Reading the interface between a nanobody and an Asgard SRP19

The chemical problem at this site is a mixed surface: small and hydrophobic residues on helices lie among charged side chains of both signs, next to a short loop and a strand. A binder has to cover the nonpolar parts without burying polar groups that lack a partner. The target is the signal recognition particle 19 kDa protein from the Asgard group, and the binder is a nanobody. All structures and outcomes here are computed predictions, and none comes from an assay.

Target sequence: MRPKKDAVIVWPAYLDSKLSRSEGRRIPSNLAAPDINIGILKEAAEAAGFDFEVDPEKRYPRSWYHRPGYLILQNPEGHKKKRLLLMLAKSLRRVVALREAKRKQAEKKRGKRRRRRR

Starting nanobody: QVQLVESGGGMVQPGGSLRLSCAASGFPIEINRMSWVRRAPGKGPEWVSSITGVFADTLYADSVKGRFTISRDNAKNTLYLQMNSLKPEDTALYYCAKAKSGKYFEFSDWGQGTQVTVSS

Co-folded model of the target and the binder:
């Protein structure tokens, strides 16, 4: 197991394109994705190759619009926080794309079943 | 359900080359940490190489740097290990492994392995 140093807390709102910067977004909206929860954020961290832990029940203070939970990312290479967020955002967009492709494939299969039902 | 199927092993002379393949199903390898791990006769598992996620960052054990190259084909969901300049000490059962969520060197899944034997 690699040594844990310089852990960084990441909230779902940091990467949510539906939130303004004042509401908690910390990257440009065109690099973000909509409706980010801890589940998809965890997938993005996995896709980026980070070691991490999740606290699924913590809430961001004084914010009803933040979804619960946060990541605790390990940062052994010492990246600046903005760099980590941009890496995570790129991985997030790929995770969203893969989920969308899977959904479109499921829609095709549903279409084929409708044709076979007689 | 996760499946990993290794292939491409065999017997080669020292200095020879082999290319191992790992066909993955049940998950996309592009967004996971994928590794090759080997087990020599009478020894415990030894990490060989990894390719990490969306950025495709590669890492190698010192014993194989410069001789082995990890790669993948995301469209085929297949992991590869090109092994050049093979030595007798590379003789082992080679496994393709998927890391546990959030863990770098802990593995949740691996296949049966493919045998590599290097001898004259």
């Amino acid at each position: 197991m690699r040594p844990k140093k310089d852990a960084v807390i990441v909230w779902p709102a940091y990467l949510d394109s539906k939130l303004s910067r004042s509401e908690g977004r910390r990257i440009p909206s065109n690099l973000a994705a909509p409706d980010i929860n801890i589940g998809i954020l965890k997938e993005a961290a996995e896709a980026a190759g980070f070691d991490f832990e999740v606290d699924p029940e913590k809430r961001y203070p004084r914010s009803w619009y933040h979804r619960p939970g946060y990541l605790i990312l390990q940062n052994p290479e010492g990246h600046k926080k903005k760099r980590l967020l941009l890496m995570l955002a790129k991985s997030l967009r790929r995770v969203v794309a893969l989920r969308e492709a899977k959904r479109k494939q499921a829609e095709k299969k549903r279409g084929k079943r409708r044709r076979r039902r007689r | 359900q996760v499946q990993l199927v290794e292939s491409g092993g065999g017997m080669v002379q020292p200095g020879g080359s082999l290319r191992l393949s790992c066909a993955a199903s049940g998950f996309p390898i592009e967004i996971n940490r994928m590794s090759w791990v080997r087990r020599a006769p009478g020894k415990g598992p030894e990490w060989v190489s990894s390719i990490t996620g969306v950025f495709a960052d590669t890492l190698y054990a010192d014993s194989v740097k410069g001789r082995f190259t990890i790669s993948r084909d995301n469209a085929k969901n297949t992991l590869y290990l090109q092994m050049n300049s093979l030595k007798p000490e590379d003789t082992a059962l080679y496994y393709c492994a998927k890391a546990k969520s959030g863990k770098y060197f802990e593995f949740s899944d691996w296949g049966q392995g493919t045998q590599v034997t290097v001898s004259s």

Numbering runs sequentially along each chain, not by an antibody scheme. Each round edits the working design, meaning the best variant so far, and is compared with it.

1. If the binder is given P28L, E30Q and G102F, it is predicted to bind far worse. In the starting model, CDR1's P28 rests on target L98 and its E30 forms a salt bridge with target R94, while the backbone of G102 in CDR3 hydrogen-bonds to target E46 and F52. The variant cannot be placed reliably, so lost charge pairing and crowding by the new ring are only plausible causes.

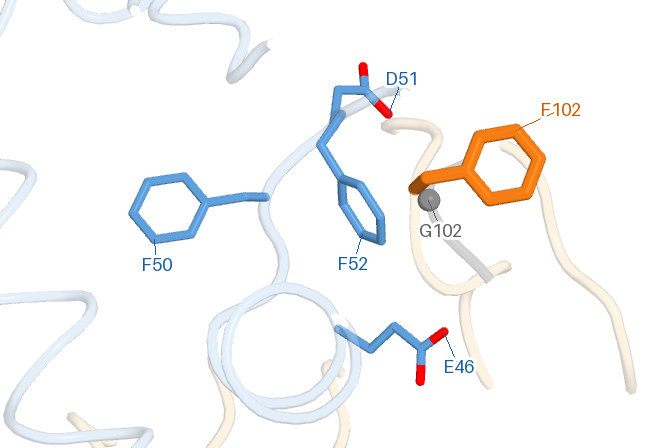
Binder G102F near target E46, F50, D51 and F52, with the old residue gray, the new one orange and the target's residues blue. Only one of the repeated predictions is pictured each time, with dashes for its possible hydrogen bonds; only those that persist from model to model count as bonds in the text.

2. Computed for G53F, K100N and S101K: weaker binding. The original residues only graze the target, G53 in CDR2 at target A47 and the CDR3 pair around target E46. No dependable pose emerges, though a phenylalanine may need room that glycine does not.

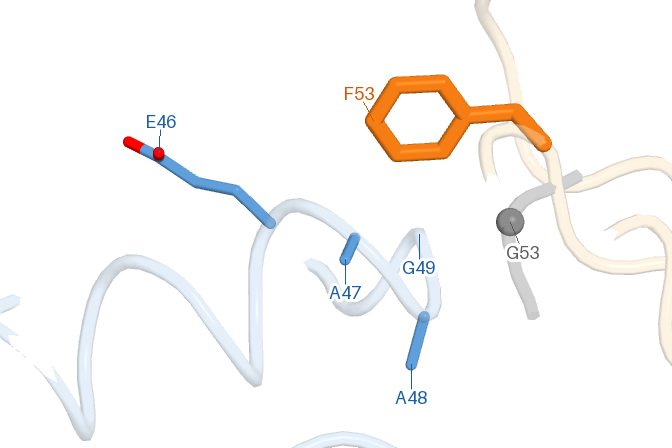
Binder G53F beside target E46, A47, A48 and G49.

3. Against the working design, G53M with V54Q is predicted to be far worse. Binder V54 in CDR2 sits against target A47, S91 and R94 and shares a backbone hydrogen bond with that alanine. Two longer side chains could spoil this close approach, but their placement is uncertain.

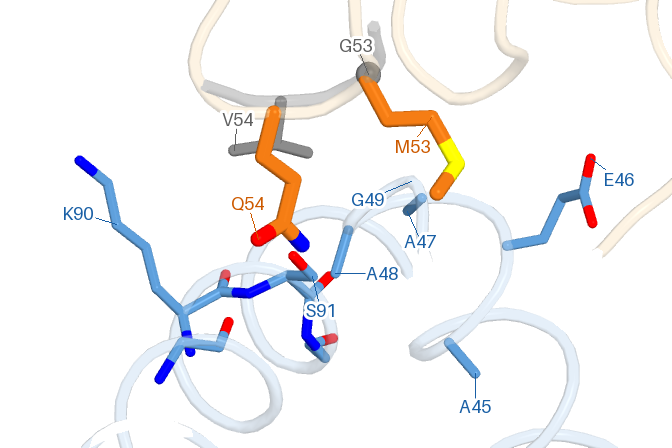
Binder V54Q and G53M, overlaid on the earlier pose, with target A47, M87, K90, S91 and their neighbours.

4. With I31L, V54L and K103R, the binder is predicted to bind worse. Beforehand, I31 in CDR1 contacts target A47 and L98, and K103 in CDR3 just reaches target D51. All three edits preserve chemical character, so shape may matter, perhaps at the closely packed binder V54, but there is no trustworthy pose to check.

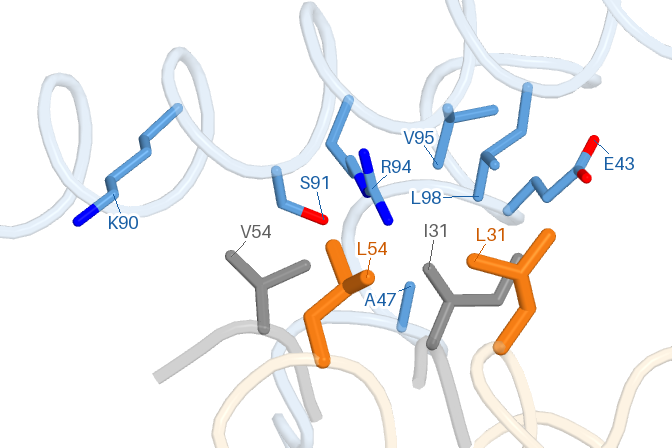
Binder V54L and I31L among target residues including A47, S91, R94, V95 and L98.

5. Computed binding for I31R and S101T is much weaker. No convincing arrangement of the complex appears. A reasonable suspect is the arginine, which brings a charge to where binder I31 meets the nonpolar target A47 and L98.

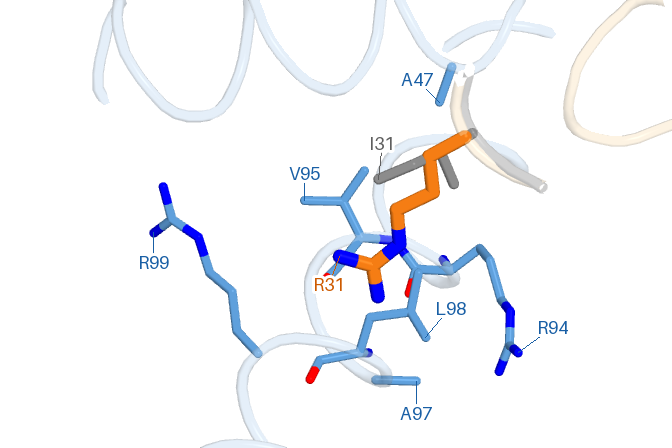
Binder I31R, overlaid on the earlier pose, near target A47, R94, V95 and L98.

6. G102W with F105W is predicted to fall below the working design. Binder F105 in CDR3 has no persistent target contact, whereas binder G102 bonds to the target through its backbone. An indole might disturb those bonds, although the new geometry is unresolved.

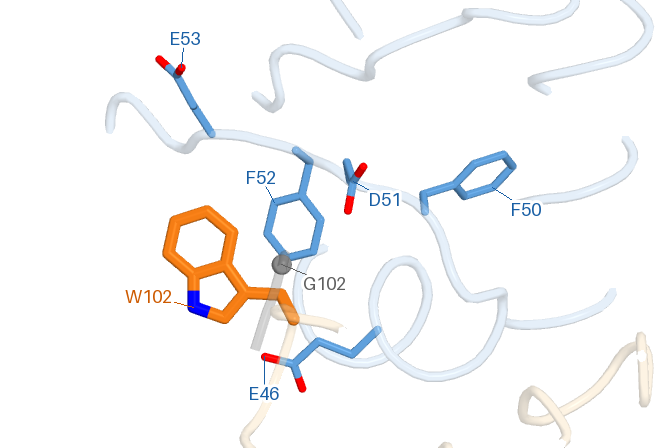
Binder G102W with target E46, F50, D51, F52 and E53.

7. Give the binder I31M and G102W, and it is expected to bind far worse. The tryptophan now comes with a flexible methionine replacing the branched side chain on target A47 and L98. Without a reliable pose or a separate test of either edit, the blame cannot be divided.

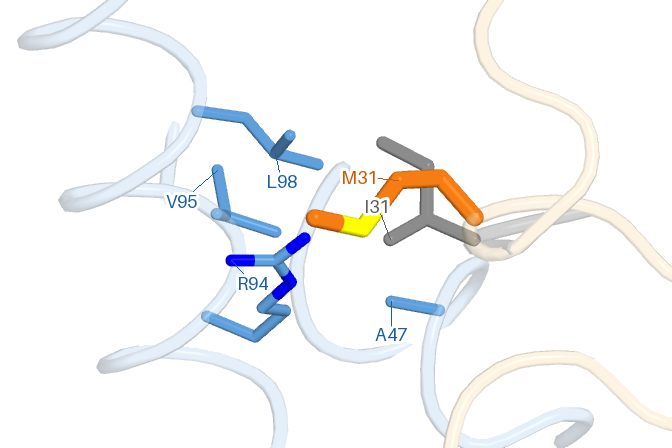
Binder I31M, overlaid on the earlier pose, with target A47, R94, V95 and L98.

8. Computed for F55Q and G102M: weaker binding. The ring of F55 in CDR2 lies against target A48, M87 and K90, and glutamine is probably a poorer partner for their hydrocarbon portions. The variant's binding mode is unclear, and the methionine may contribute too.

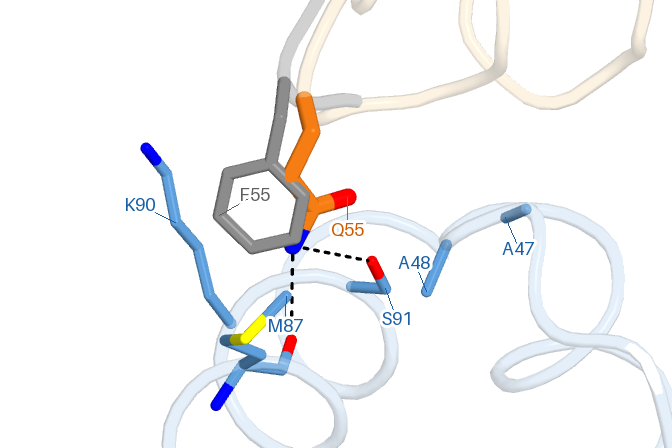
Binder F55Q facing target A47, A48, M87, K90 and S91.

9. Compared with the working design, R33K plus S101I is predicted to be far better. Binder R33 in CDR1 pairs with target E46 and D51. Lysine gives up the D51 bridge, keeps the E46 bridge and a bond to the target F50 backbone, and adds packing on target E46 and G49 plus a backbone bond to E46. Binder I101 settles on target F52, which serine only brushes, and binder I31 gains contact with target V95. Better nonpolar coverage is a plausible explanation, though neither edit is isolated. Both carry forward.

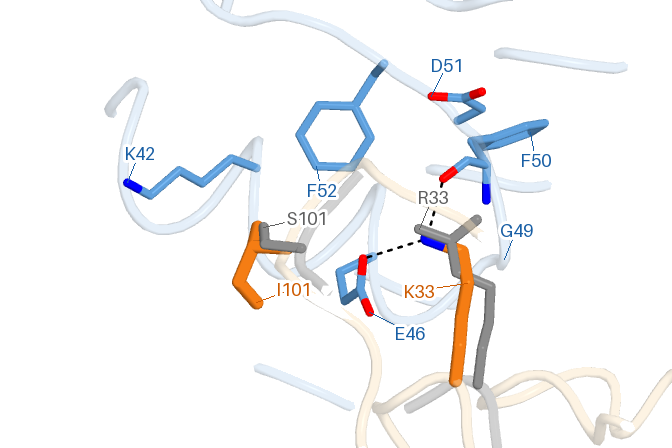
Binder R33K and S101I with target K42, E46, G49, F50, D51 and F52.

10. If the binder receives A99V and G102E, both in CDR3, it is predicted to bind far worse. Neither new residue holds a steady target contact, so the glycine's bonds to target E46 and F52 disappear. Binder K33 also loses its bonds to target E46 and its packing on target G49. Repulsion between the added glutamate and this acidic patch would fit, as would a loop shifted by valine.

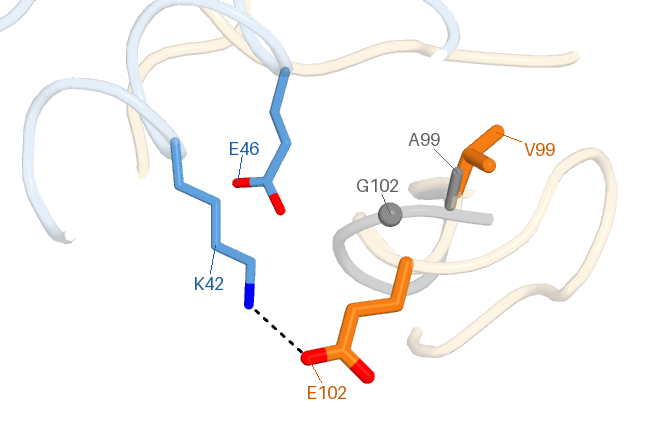
Binder G102E and A99V near target K42 and E46, with the old binder overlaid on the new pose.

11. Modelled with P28I, I31L and K33R, binding is tighter. Binder I28 keeps proline's contact with target L98 and reaches target K102 in this model, while binder L31 covers the same target A47, V95 and L98 as isoleucine. Arginine, with its broad charged head, again bridges both target E46 and D51. All three edits carry forward, so the lysine from round 9 is not essential.

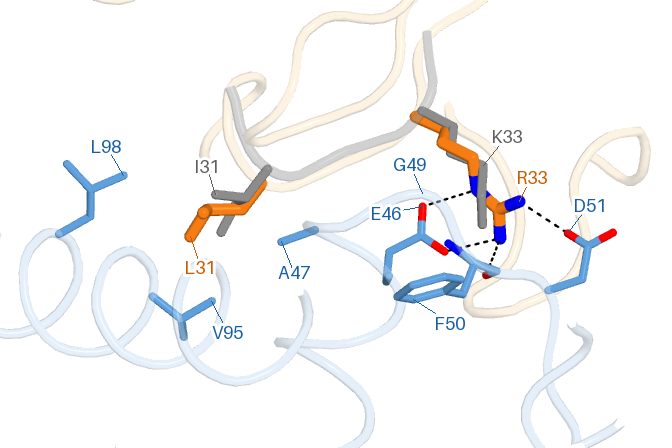
Binder K33R and I31L with target residues including E46, A47, D51, V95 and L98.

12. Y104R with F107Y is predicted to improve on the working design. In CDR3, R104 keeps the tyrosine's backbone hydrogen bond to target D51 and adds a salt bridge to it. Binder position 107 has no lasting target contact with either ring. The new charge pair is the visible difference, but its effect is not tested alone. Both edits carry forward.

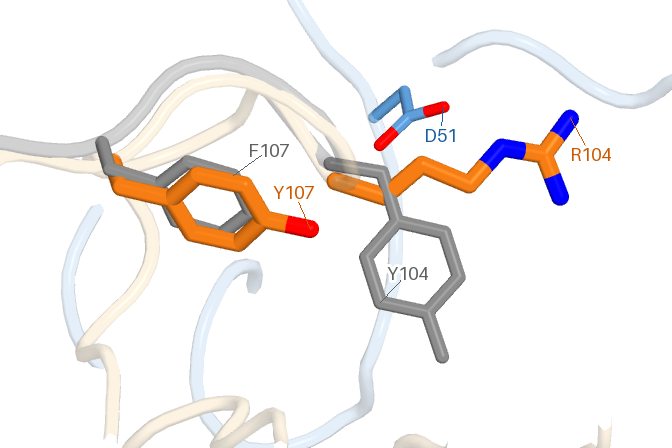
Binder Y104R and F107Y, shown with target D51.

13. Given T52V and G102Q, the binder is expected to bind about as well as before. Binder Q102 retains a backbone bond to target E46, makes hydrogen bonds to that glutamate and the backbone of target F50 and F52, and leans on F52. Meanwhile, CDR2 position 52 loosens its contact with target G49, and binder R33 loses its bonds to target E46 and G49. Gains and losses seem to cancel, and neither edit is kept.

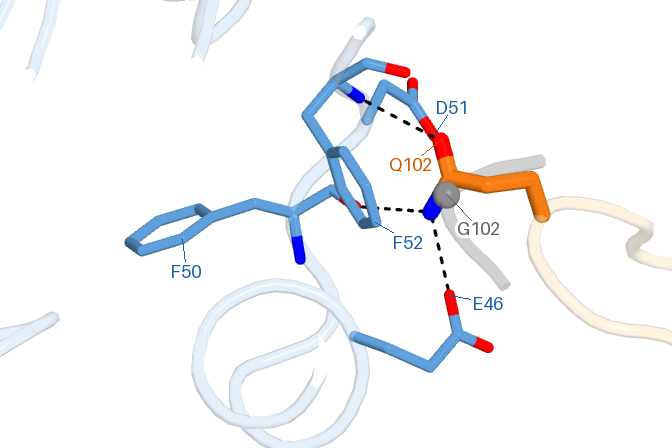
Binder G102Q beside target E46, F50, D51 and F52.

14. Computed for R33D and R104I: much weaker binding. These edits remove both arginines serving the target's E46 and D51 patch and introduce another acid. No credible pose results, but lost salt bridges and added repulsion are the natural reading.

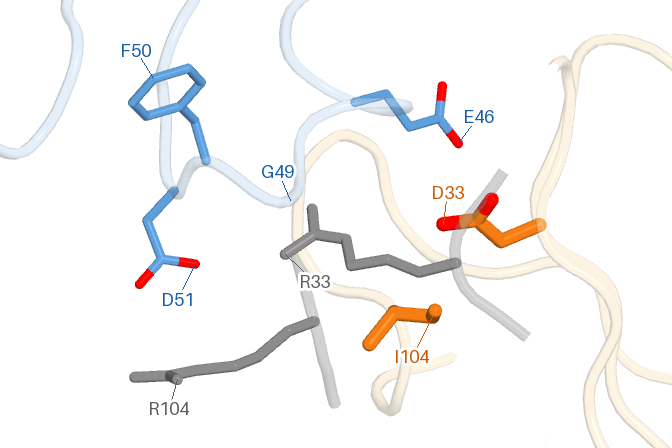
Binder R33D and R104I with target E46, G49, F50 and D51.

15. Set beside the working design, F55Y with I101K is predicted to be roughly equivalent. Binder Y55 preserves the ring's contacts and adds a hydrogen bond to the target M87 backbone. Binder K101 lies against target E43 and E46, whereas isoleucine covers E46 and F52. An extra hydrogen bond need not bring a net gain, and the working design stands.

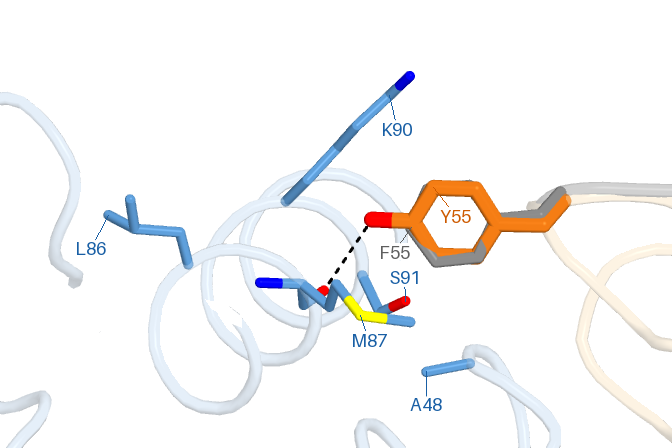
Binder F55Y with target A48, L86, M87, K90 and S91.

16. With G53A and G102E, the binder is expected to bind far worse. The complex is too uncertain to show what becomes of either glycine's contacts. As in round 10, an acid at binder position 102 may be repelled near target E46 and D51, though the added methyl near target A47 could also hurt.

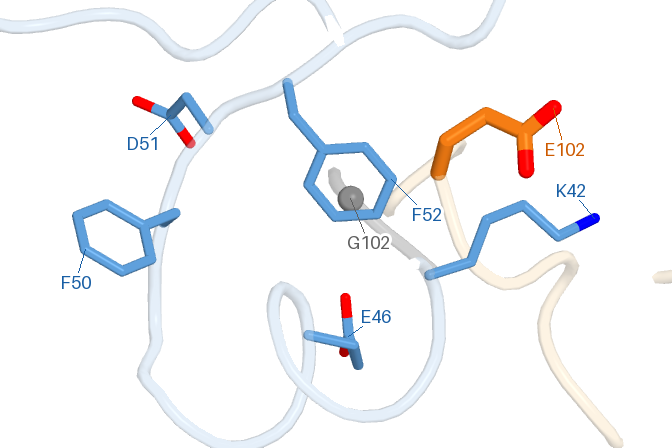
Binder G102E with target K42, E46, F50, D51 and F52.

17. For I101P and K103R, computed binding is essentially unchanged. Proline only skims target E46 and F52, and arginine trades the lysine's salt bridge to target E53 for glancing contacts. These thinner contacts do not explain the level outcome. Neither edit is kept.

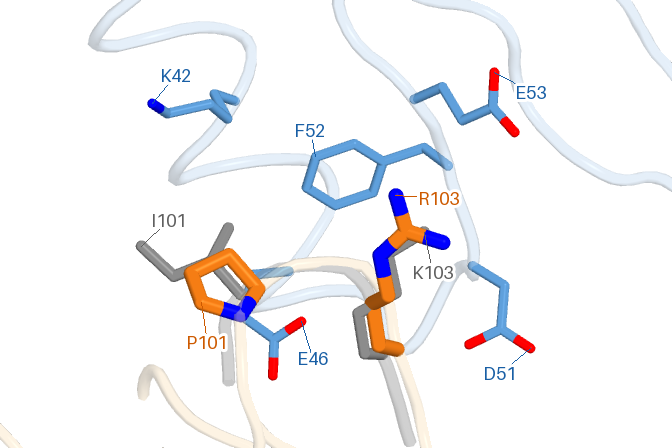
Binder I101P and K103R with target K42, E46, D51, F52 and E53.

The best design overall is the one from round 12, which differs from the start by P28I, I31L, S101I, Y104R and F107Y. It is predicted to bind far better than the start, with a confidently modelled interface.

Final nanobody: QVQLVESGGGMVQPGGSLRLSCAASGFIIELNRMSWVRRAPGKGPEWVSSITGVFADTLYADSVKGRFTISRDNAKNTLYLQMNSLKPEDTALYYCAKAKIGKRFEYSDWGQGTQVTVSS

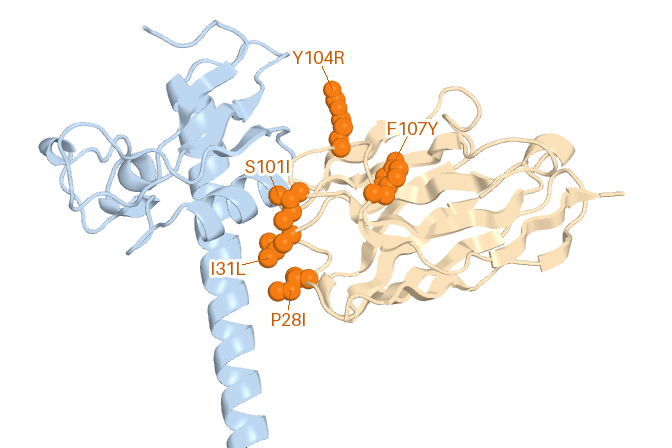
The final complex, with the target pale blue, the binder pale orange and side chains that differ from the start as orange spheres.

The predictions favor positive charge facing target E46 and D51, supplied by binder R33 and R104, with lysine also workable at 33. Along the helices they favor aliphatic side chains at binder positions 28 and 31, valine at 54 and an aromatic ring at 55, alongside binder E30 paired with target R94. In CDR3, the best design has isoleucine at 101, although lysine and proline each appear there in an equivalent variant. Binder G102 provides backbone hydrogen bonds, and glutamine is its only tested replacement found in a variant that holds level.

The predictions disfavor variants with an acid at binder position 33 or 102, a large hydrophobic residue at 102, arginine at 31, glutamine at 54 or 55, or any tested replacement of binder G53. Since every round combines edits, treat these as patterns across variants, with the cost of each single edit still open.